Editing a minibinder against a Leviviricetes coat protein

The starting design was a 63-residue minibinder that lay with its first strand along a strand of the target, a Leviviricetes coat protein. Every structure and effect reported here came from computation, and none was measured.

Target: MALTDPQSIKISGTTTSLPRVSTSGSSSTYESSDGLIKVSLASQNGNRKRQTWRVDVNKFTTDPFIPAQNVKVSMSFYIVFDRPATGYSNAEALATAVGAIEALTSTENKVLNALLGGQS

Starting design: SKREVVGYMVLPDSNGNGRLVIIALEPDGSFRFVALEFKSKDPENDPEFQRWAEEQKRKVEEQ

The two are predicted to dock like this:
């Protein structure tokens, strides 16, 4: 599966272009030219239909034990949309996904901030 | 007319700890987010995490 090429992502006000680096019938990967940001899509069709969006963010930071050197650190985040194999149309799935994302980001990201800040 | 799990998010940290957030749609059309802590360095490839997560999703739907 594939989206438009290139994709882009905006992090901390900076928009980064993500050219497609691979695609298959069930997945696609988009990566920044410096290789530090990757967005991946995957689809699984089994007893349930599951679609995954994933971002991996890498950076170089100072080695806490050897200050003259840098180390590569990473973080990732993924979300899975999950439904029964039958019984929900693509339009219903889209409406549900949009609603969930809006619930996470509404009111200046209140729910998302709580989830990331360790308040549960 | 029943609560349904419609998705989930996985937020791992660098120490092998993480948070699973189960996304449920309530019968009234609102969303409920259930956050659970877990230990796994690679939850995508951890069968024990995957079995535990499926059990938690089932429990959310049954409540």
């Amino acid at each position: 599966m594939a989206l438009t090429d290139p994709q882009s992502i905006k992090i901390s006000g900076t928009t980064t272009s993500l050219p497609r680096v691979s695609t298959s019938g069930s997945s696609s990967t988009y990566e920044s030219s410096d290789g530090l940001i990757k967005v991946s899509l995957a689809s699984q069709n089994g007893n349930r239909k599951r679609q995954t969006w994933r971002v991996d963010v890498n950076k170089f930071t100072t080695d806490p034990f050897i200050p003259a050197q840098n180390v590569k650190v990473s973080m990732s985040f993924y979300i899975v949309f999950d439904r029964p194999a039958t019984g929900y149309s693509n339009a219903e799935a889209l409406a549900t996904a949009v609603g969930a994302i809006e619930a996470l980001t509404s009111t200046e990201n209140k729910v998302l901030n709580a989830l990331l800040g360790g308040q549960s | 007319s029943k609560r349904e799990v419609v998705g989930y998010m996985v937020l791992p940290d660098s120490n092998g700890n993480g948070r699973l957030v189960i996304i449920a749609l309530e019968p009234d059309g609102s969303f409920r987010f259930v956050a659970l802590e877990f230990k796994s360095k690679d939850p995508e490839n951890d069968p024990e995490f995957q079995r535990w997560a499926e059990e938690q999703k089932r429990k959310v739907e049954e409540q």

Binder V6, Y8 and V10 made backbone hydrogen bonds with target D82, V80 and Y78. Binder M9, L11, V21, F31 and F33 covered a largely hydrophobic surface formed by the target's strand and helices, while binder E44 and E54 formed salt bridges with target R54 and R50. Each design below made one edit to the template, meaning the best design up to that point.

Design 1. I23T changed a residue in the binder's second strand that lightly touched target I79 and A100. Its predicted effect on binding, judged against the template, was a reduction. No reliable pose emerged. Threonine is smaller and more polar, and may have suited these nonpolar surroundings less well.

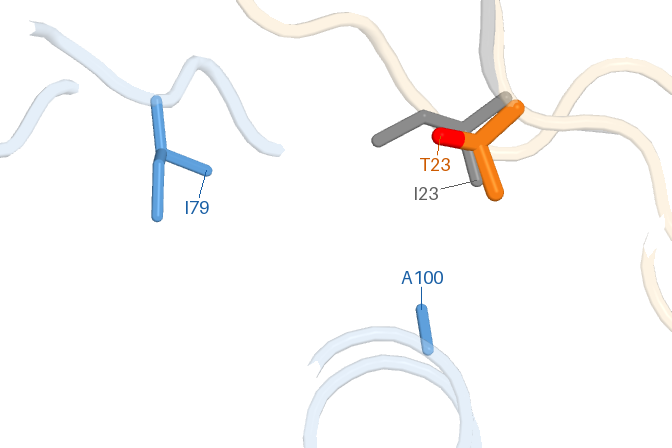
I23T near target I79 and A100, with the old side chain gray, the new one orange and target residues blue. Dashes in these pictures mark polar contacts in a single prediction; the text counts only contacts that most of the models share.

Design 2. L11V shortened a first-strand side chain that rested on target F77 and L116. The result was likely a poorer binder than the template. Its placement was uncertain, but valine plausibly lacked the reach to bridge the target's strand and helix.

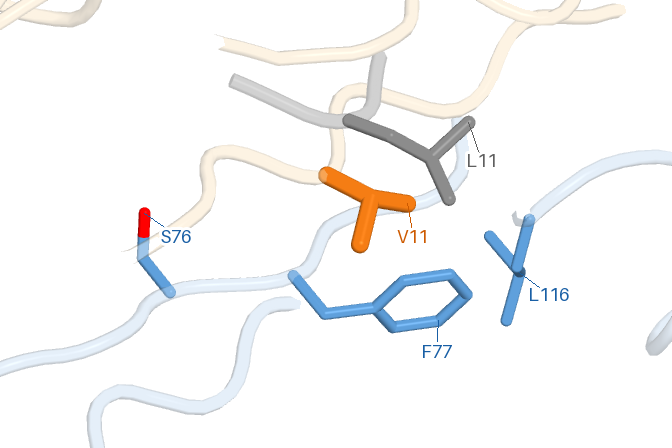
L11V with target S76, F77 and L116.

Design 3. V5E put an acid in the first strand, where valine had grazed target R48 and D82. Predicted affinity worsened. No dependable pose was found, so repulsion from D82 and the loss of a good strand-forming residue were only possible explanations.

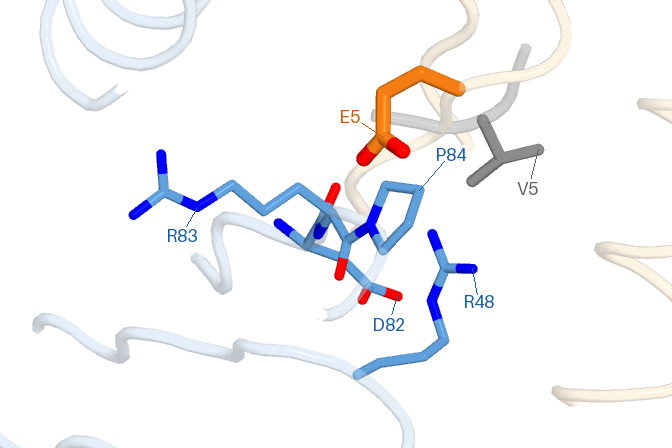
V5E laid onto the earlier design's pose, with target R48, D82, R83 and P84.

Design 4. I23R placed a long, charged side chain where isoleucine had just reached target I79 and A100. Relative to the template, it made the modelled interaction weaker. The binder could not be placed with confidence. Together with I23T, this suggested that the site disfavored polar groups, small or large.

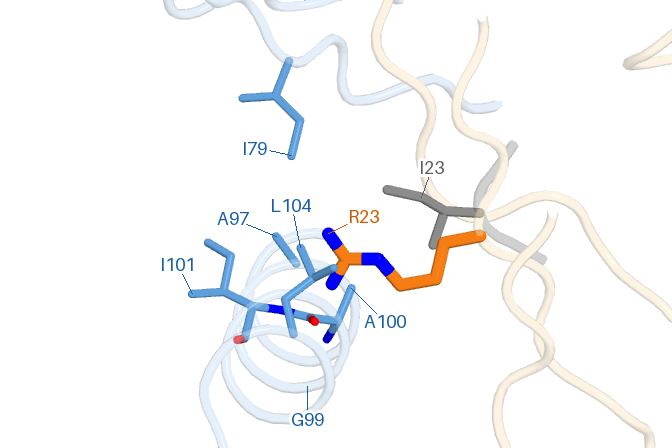
I23R laid onto the earlier design's pose, with target I79, A100 and L104 among the residues drawn.

Design 5. Y8S removed a first-strand ring that lay against target V80, at a position also paired with V80 through the backbone. The computed verdict was a loss, with no trustworthy pose. Serine may have been too small to cover V80, although the contacts could not establish this.

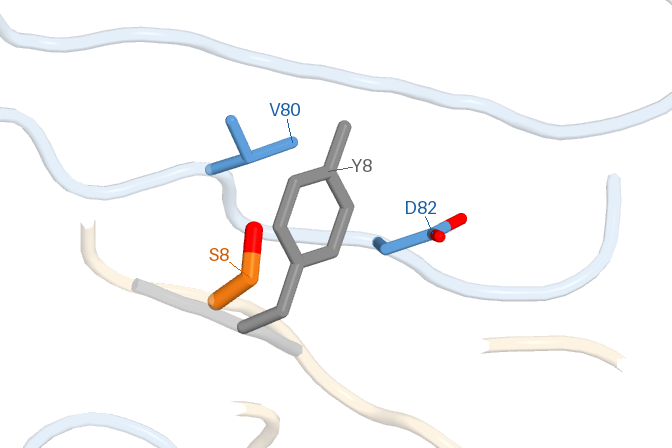
Y8S with target V80 and D82.

Design 6. K57M replaced a lysine in the binder's helix that sat close to target R50, another positive charge. The predicted effect on binding was a large improvement, and this design became the template. Methionine made only slight contact with R50, so the benefit probably came from relieving repulsion more than from new packing.

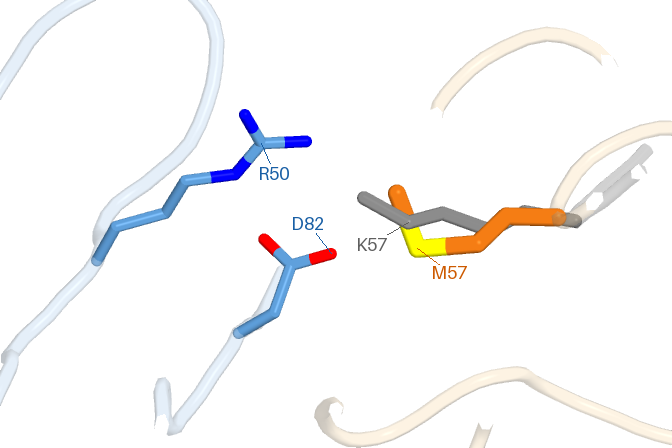
K57M with target R50 and D82.

Design 7. L11D put a short acid in place of the leucine lying on target F77 and L116. It was likely a far poorer binder than the template. No convincing pose was obtained. Burying a carboxylate among hydrophobic side chains costs it its water, which could account for the large drop.

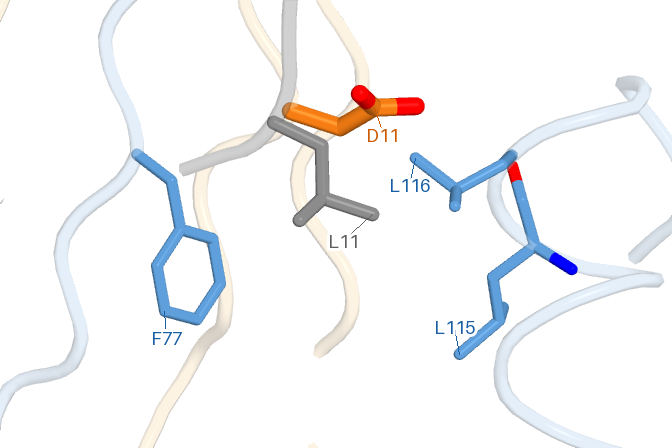
L11D laid onto the earlier design's pose, with target F77, L115 and L116.

Design 8. E44R reversed the charge of a binder loop residue that formed a salt bridge with target R54 and leaned on Y78. Predicted affinity was maintained, and the template stayed as it was. Arginine lay against both residues despite sharing R54's charge. The salt bridge may have been worth little, or the added packing may have offset its loss.

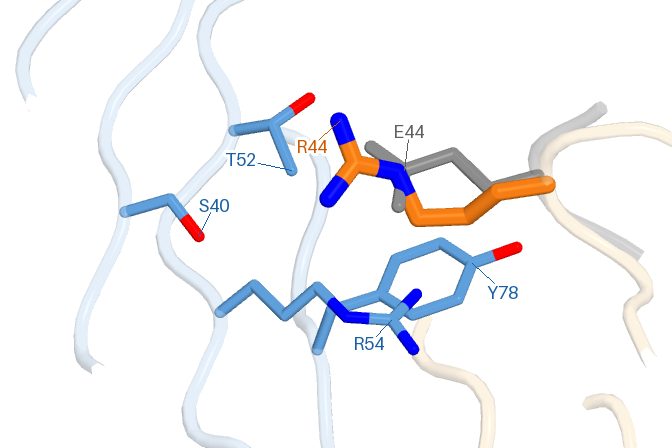
E44R with target S40, T52, R54 and Y78.

Design 9. L11E tried a longer acid at the position contacting target F77 and L116. Relative to the template, the modelled interaction was much weaker. The pose was again unresolved. Extra length did not appear to make a charge acceptable on this hydrophobic patch.

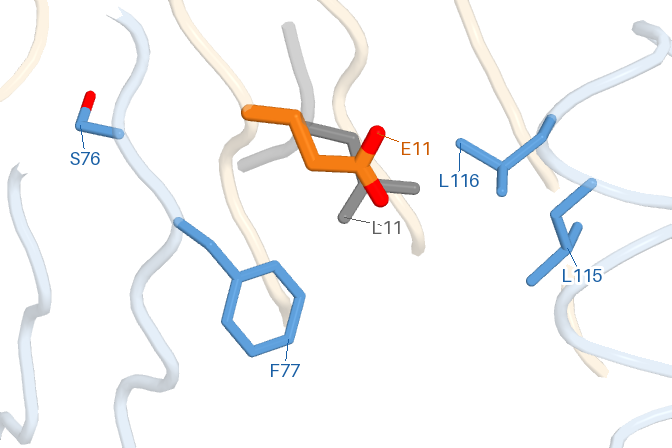
L11E with target S76, F77, L115 and L116.

Design 10. V6W enlarged a first-strand residue that paired with the backbone of target D82 and nestled against T96. The computed verdict was a large loss. No reliable pose was available, but the bulky indole may have crowded the target's helix and pushed the paired strands apart.

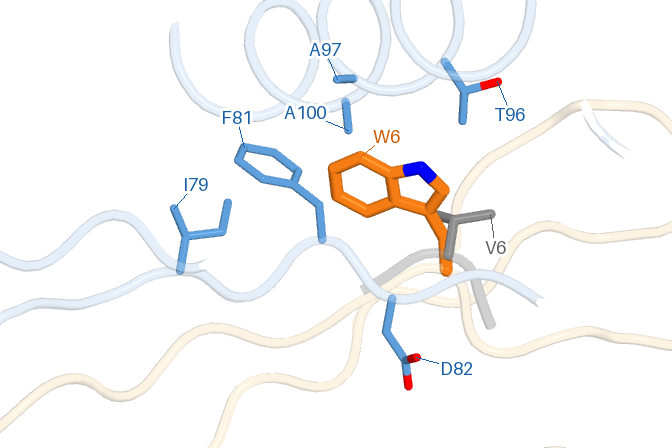
V6W with target I79, F81, D82, T96, A97 and A100.

Design 11. E44Q neutralized the loop glutamate that had a salt bridge to target R54 and rested on Y78. The predicted effect on binding was an improvement, and the edit was carried forward. Glutamine hydrogen-bonded to R54, stayed against Y78 and added a backbone hydrogen bond to it. Elsewhere, binder R19 and A35 lost contact with target G118 and S120. A neutral amide may have kept the polar contact at a lower cost in shed water.

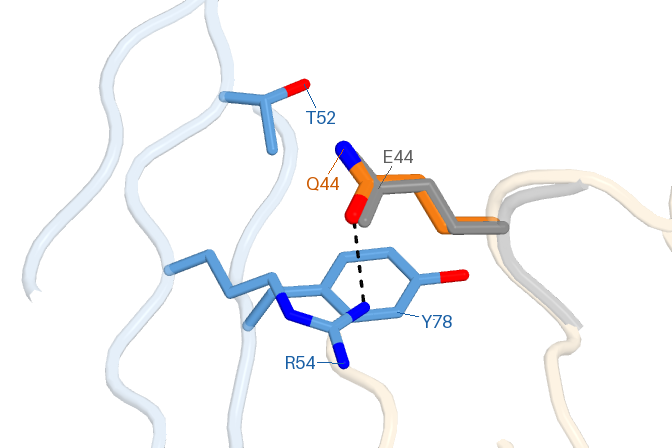
E44Q with target T52, R54 and Y78.

Design 12. Y8N substituted a small amide for the tyrosine that paired with and covered target V80. It was likely on par with the template and was not kept. Asparagine preserved both contacts. Binder D42 gained a salt bridge to target R54 and binder R19 regained target G118, while binder Q44 lost its backbone bond to Y78. The ring therefore seemed dispensable, though serine had been tried on an earlier template and the contacts did not explain the difference.

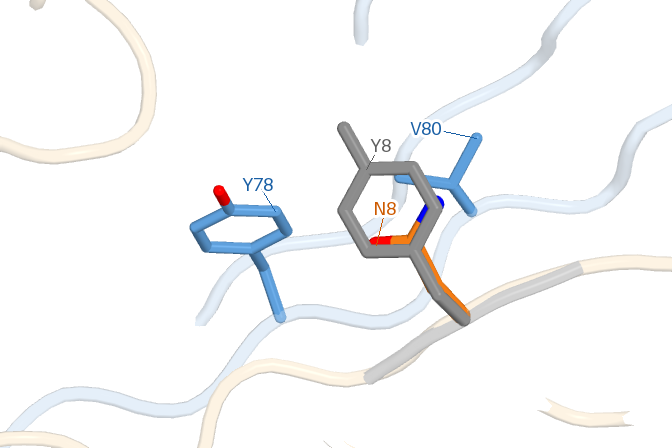
Y8N with target Y78 and V80.

Design 13. P12V replaced a proline at the end of the first strand, where it touched target M75. Predicted affinity improved, making this the new template. Valine formed a backbone hydrogen bond with target S76, and binder S14 formed another with target S74. Binder M9 and L11 picked up target L112 and M75, respectively, although binder F31 lost A103. Proline has no backbone NH to donate, so replacing it probably let the strands pair further.

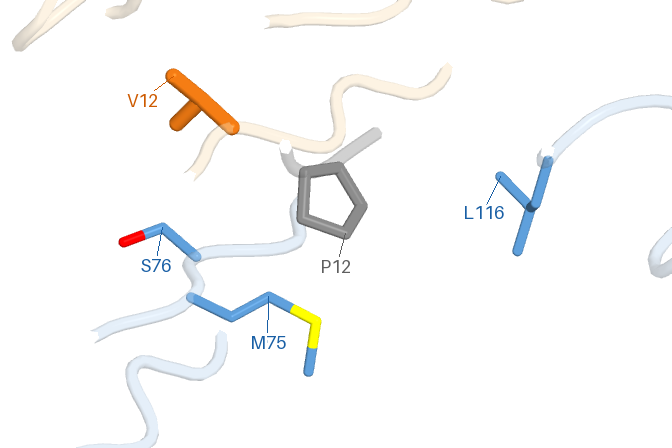
P12V with target M75, S76 and L116.

Design 14. E4K reversed the charge of a first-strand residue hydrogen-bonded to target Y88. Relative to the template, the modelled interaction was neither stronger nor weaker, and the edit was dropped. Lysine also bonded to Y88, whose hydroxyl can both donate and accept, which may explain the tolerance.

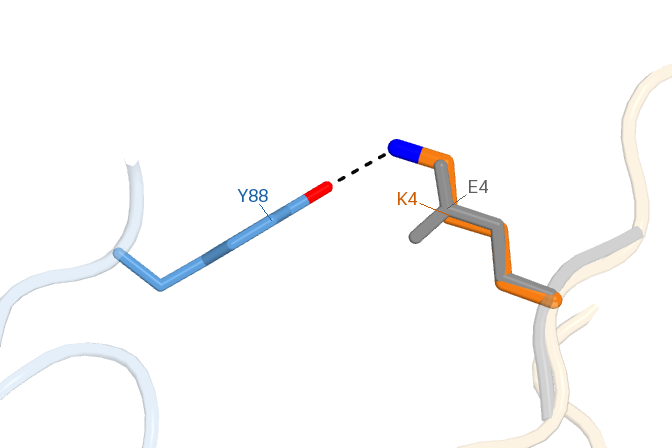
E4K with target Y88.

Design 15. Q44T shortened the loop residue that hydrogen-bonded to target R54 and Y78 and lay against the latter. The computed verdict was neutral, so glutamine stayed. Threonine kept only the bond to R54. This suggested that a neutral partner for R54 mattered more than the Y78 contacts.

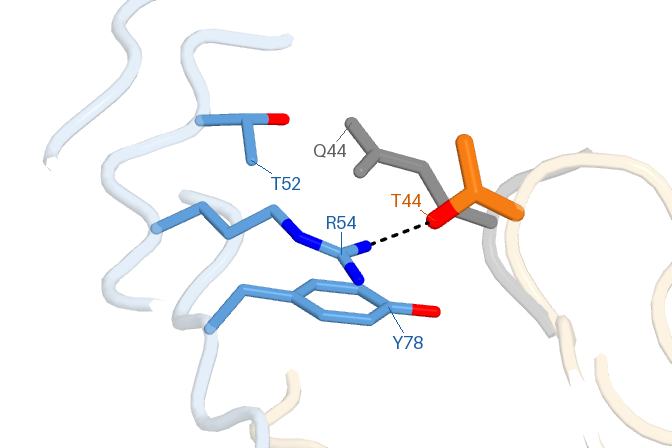
Q44T with target T52, R54 and Y78.

Design 16. G7A added a methyl group in the first strand, where glycine had skimmed target V80, F81 and D82. The predicted effect on binding was neutral, leaving the template unchanged. Alanine met F81, but binder L11 and F31 lost contact with target L116 and T96, so the changes may have cancelled.

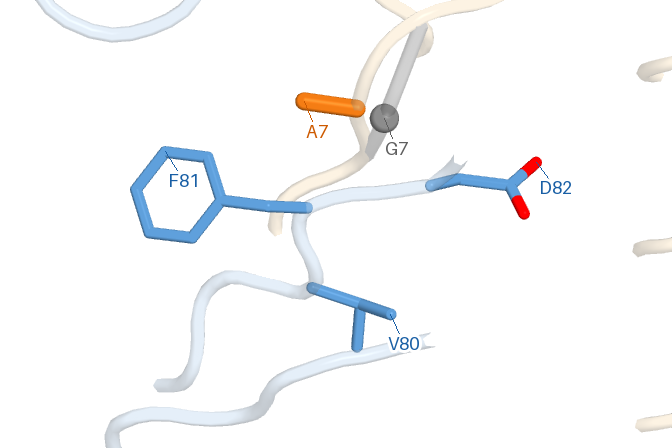
G7A with target V80, F81 and D82.

Design 17. E4Q removed the charge from the glutamate bonded to target Y88. It was likely a match for the template and was set aside. Glutamine kept the hydrogen bond, while binder M9 lost contact with target L112. As with lysine, charge seemed unimportant here.

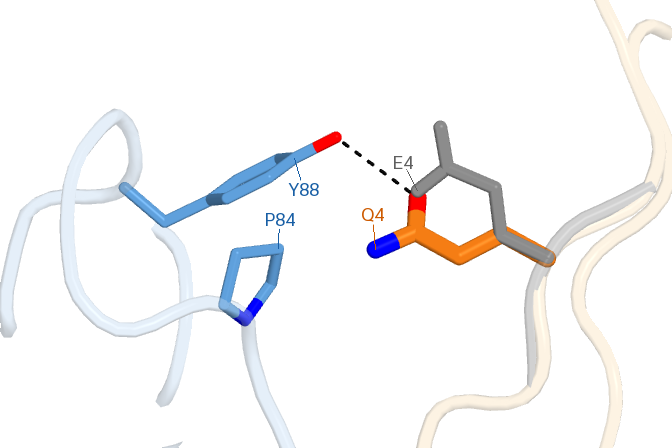
E4Q with target P84 and Y88.

Design 18. P43A replaced a binder loop proline that only brushed target Y78. Predicted affinity held steady, and proline was retained. Alanine sat just as lightly on Y78, and binder Q44 lost its backbone bond to that residue, another sign that this bond contributed little.

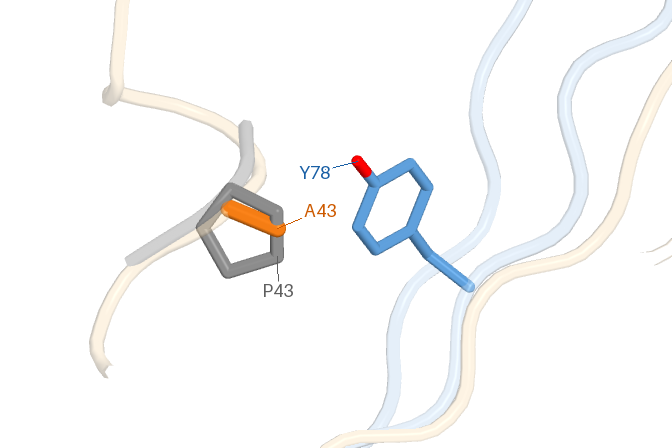
P43A with target Y78.

Design 19. E54Y exchanged the helix glutamate that formed a salt bridge with target R50 for an aromatic residue. The modelled interaction was about as strong as the template's, and the edit was not adopted. Tyrosine hydrogen-bonded to R50 and lay against it, and binder Y8 gained contact with target Y78. These contacts plausibly made up for the lost charge pair.

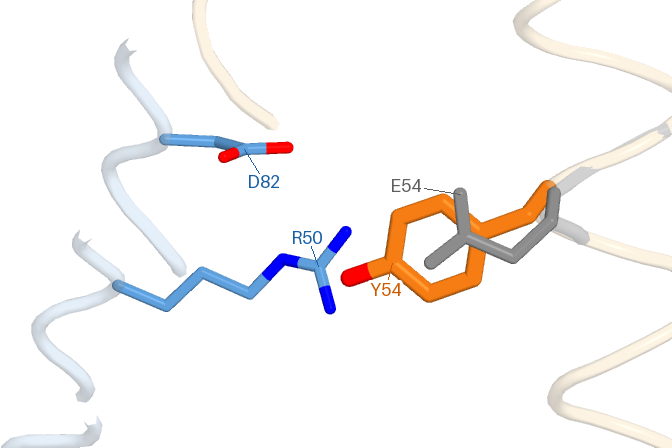
E54Y with target R50 and D82.

The best design overall was design 13, which carried K57M, E44Q and P12V. It had a confidently modelled interface and was predicted to bind far better than the starting design.

Final design: SKREVVGYMVLVDSNGNGRLVIIALEPDGSFRFVALEFKSKDPQNDPEFQRWAEEQMRKVEEQ

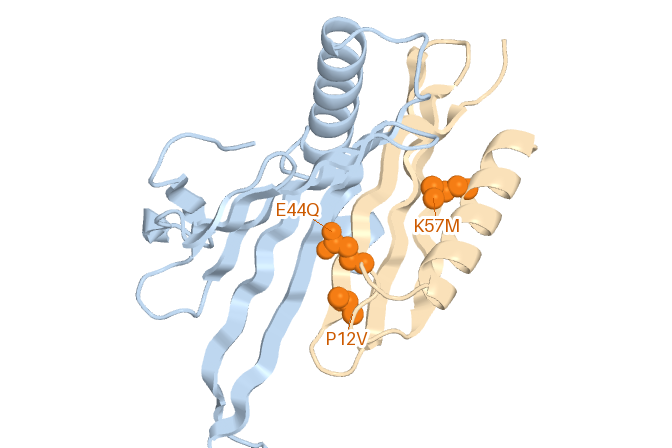
The final complex, with the target pale blue, the binder pale orange and the side chains that differ from the start shown as orange spheres.

The predictions favored a binder strand paired along target S74 to D82 through binder positions 6, 8, 10, 12 and 14, with valine preferred to proline at 12. They favored leucine at 11 against target M75, F77 and L116, a compact valine at 6 and nonpolar isoleucine at 23. Binder M9, V21, F31 and F33 supplied further hydrophobic cover, although they were never edited.

Near the target's arginines, the predictions favored uncharged methionine at binder position 57 and a neutral hydrogen-bonding residue, glutamine or threonine, at 44. Position 4 accepted polar side chains regardless of charge, 54 accepted glutamate or tyrosine, and 8 accepted tyrosine or asparagine. The choices to avoid were an acid or a shorter side chain at 11, a bulky ring at 6, polar residues at 23, glutamate at 5, serine at 8, and a positive charge beside target R50.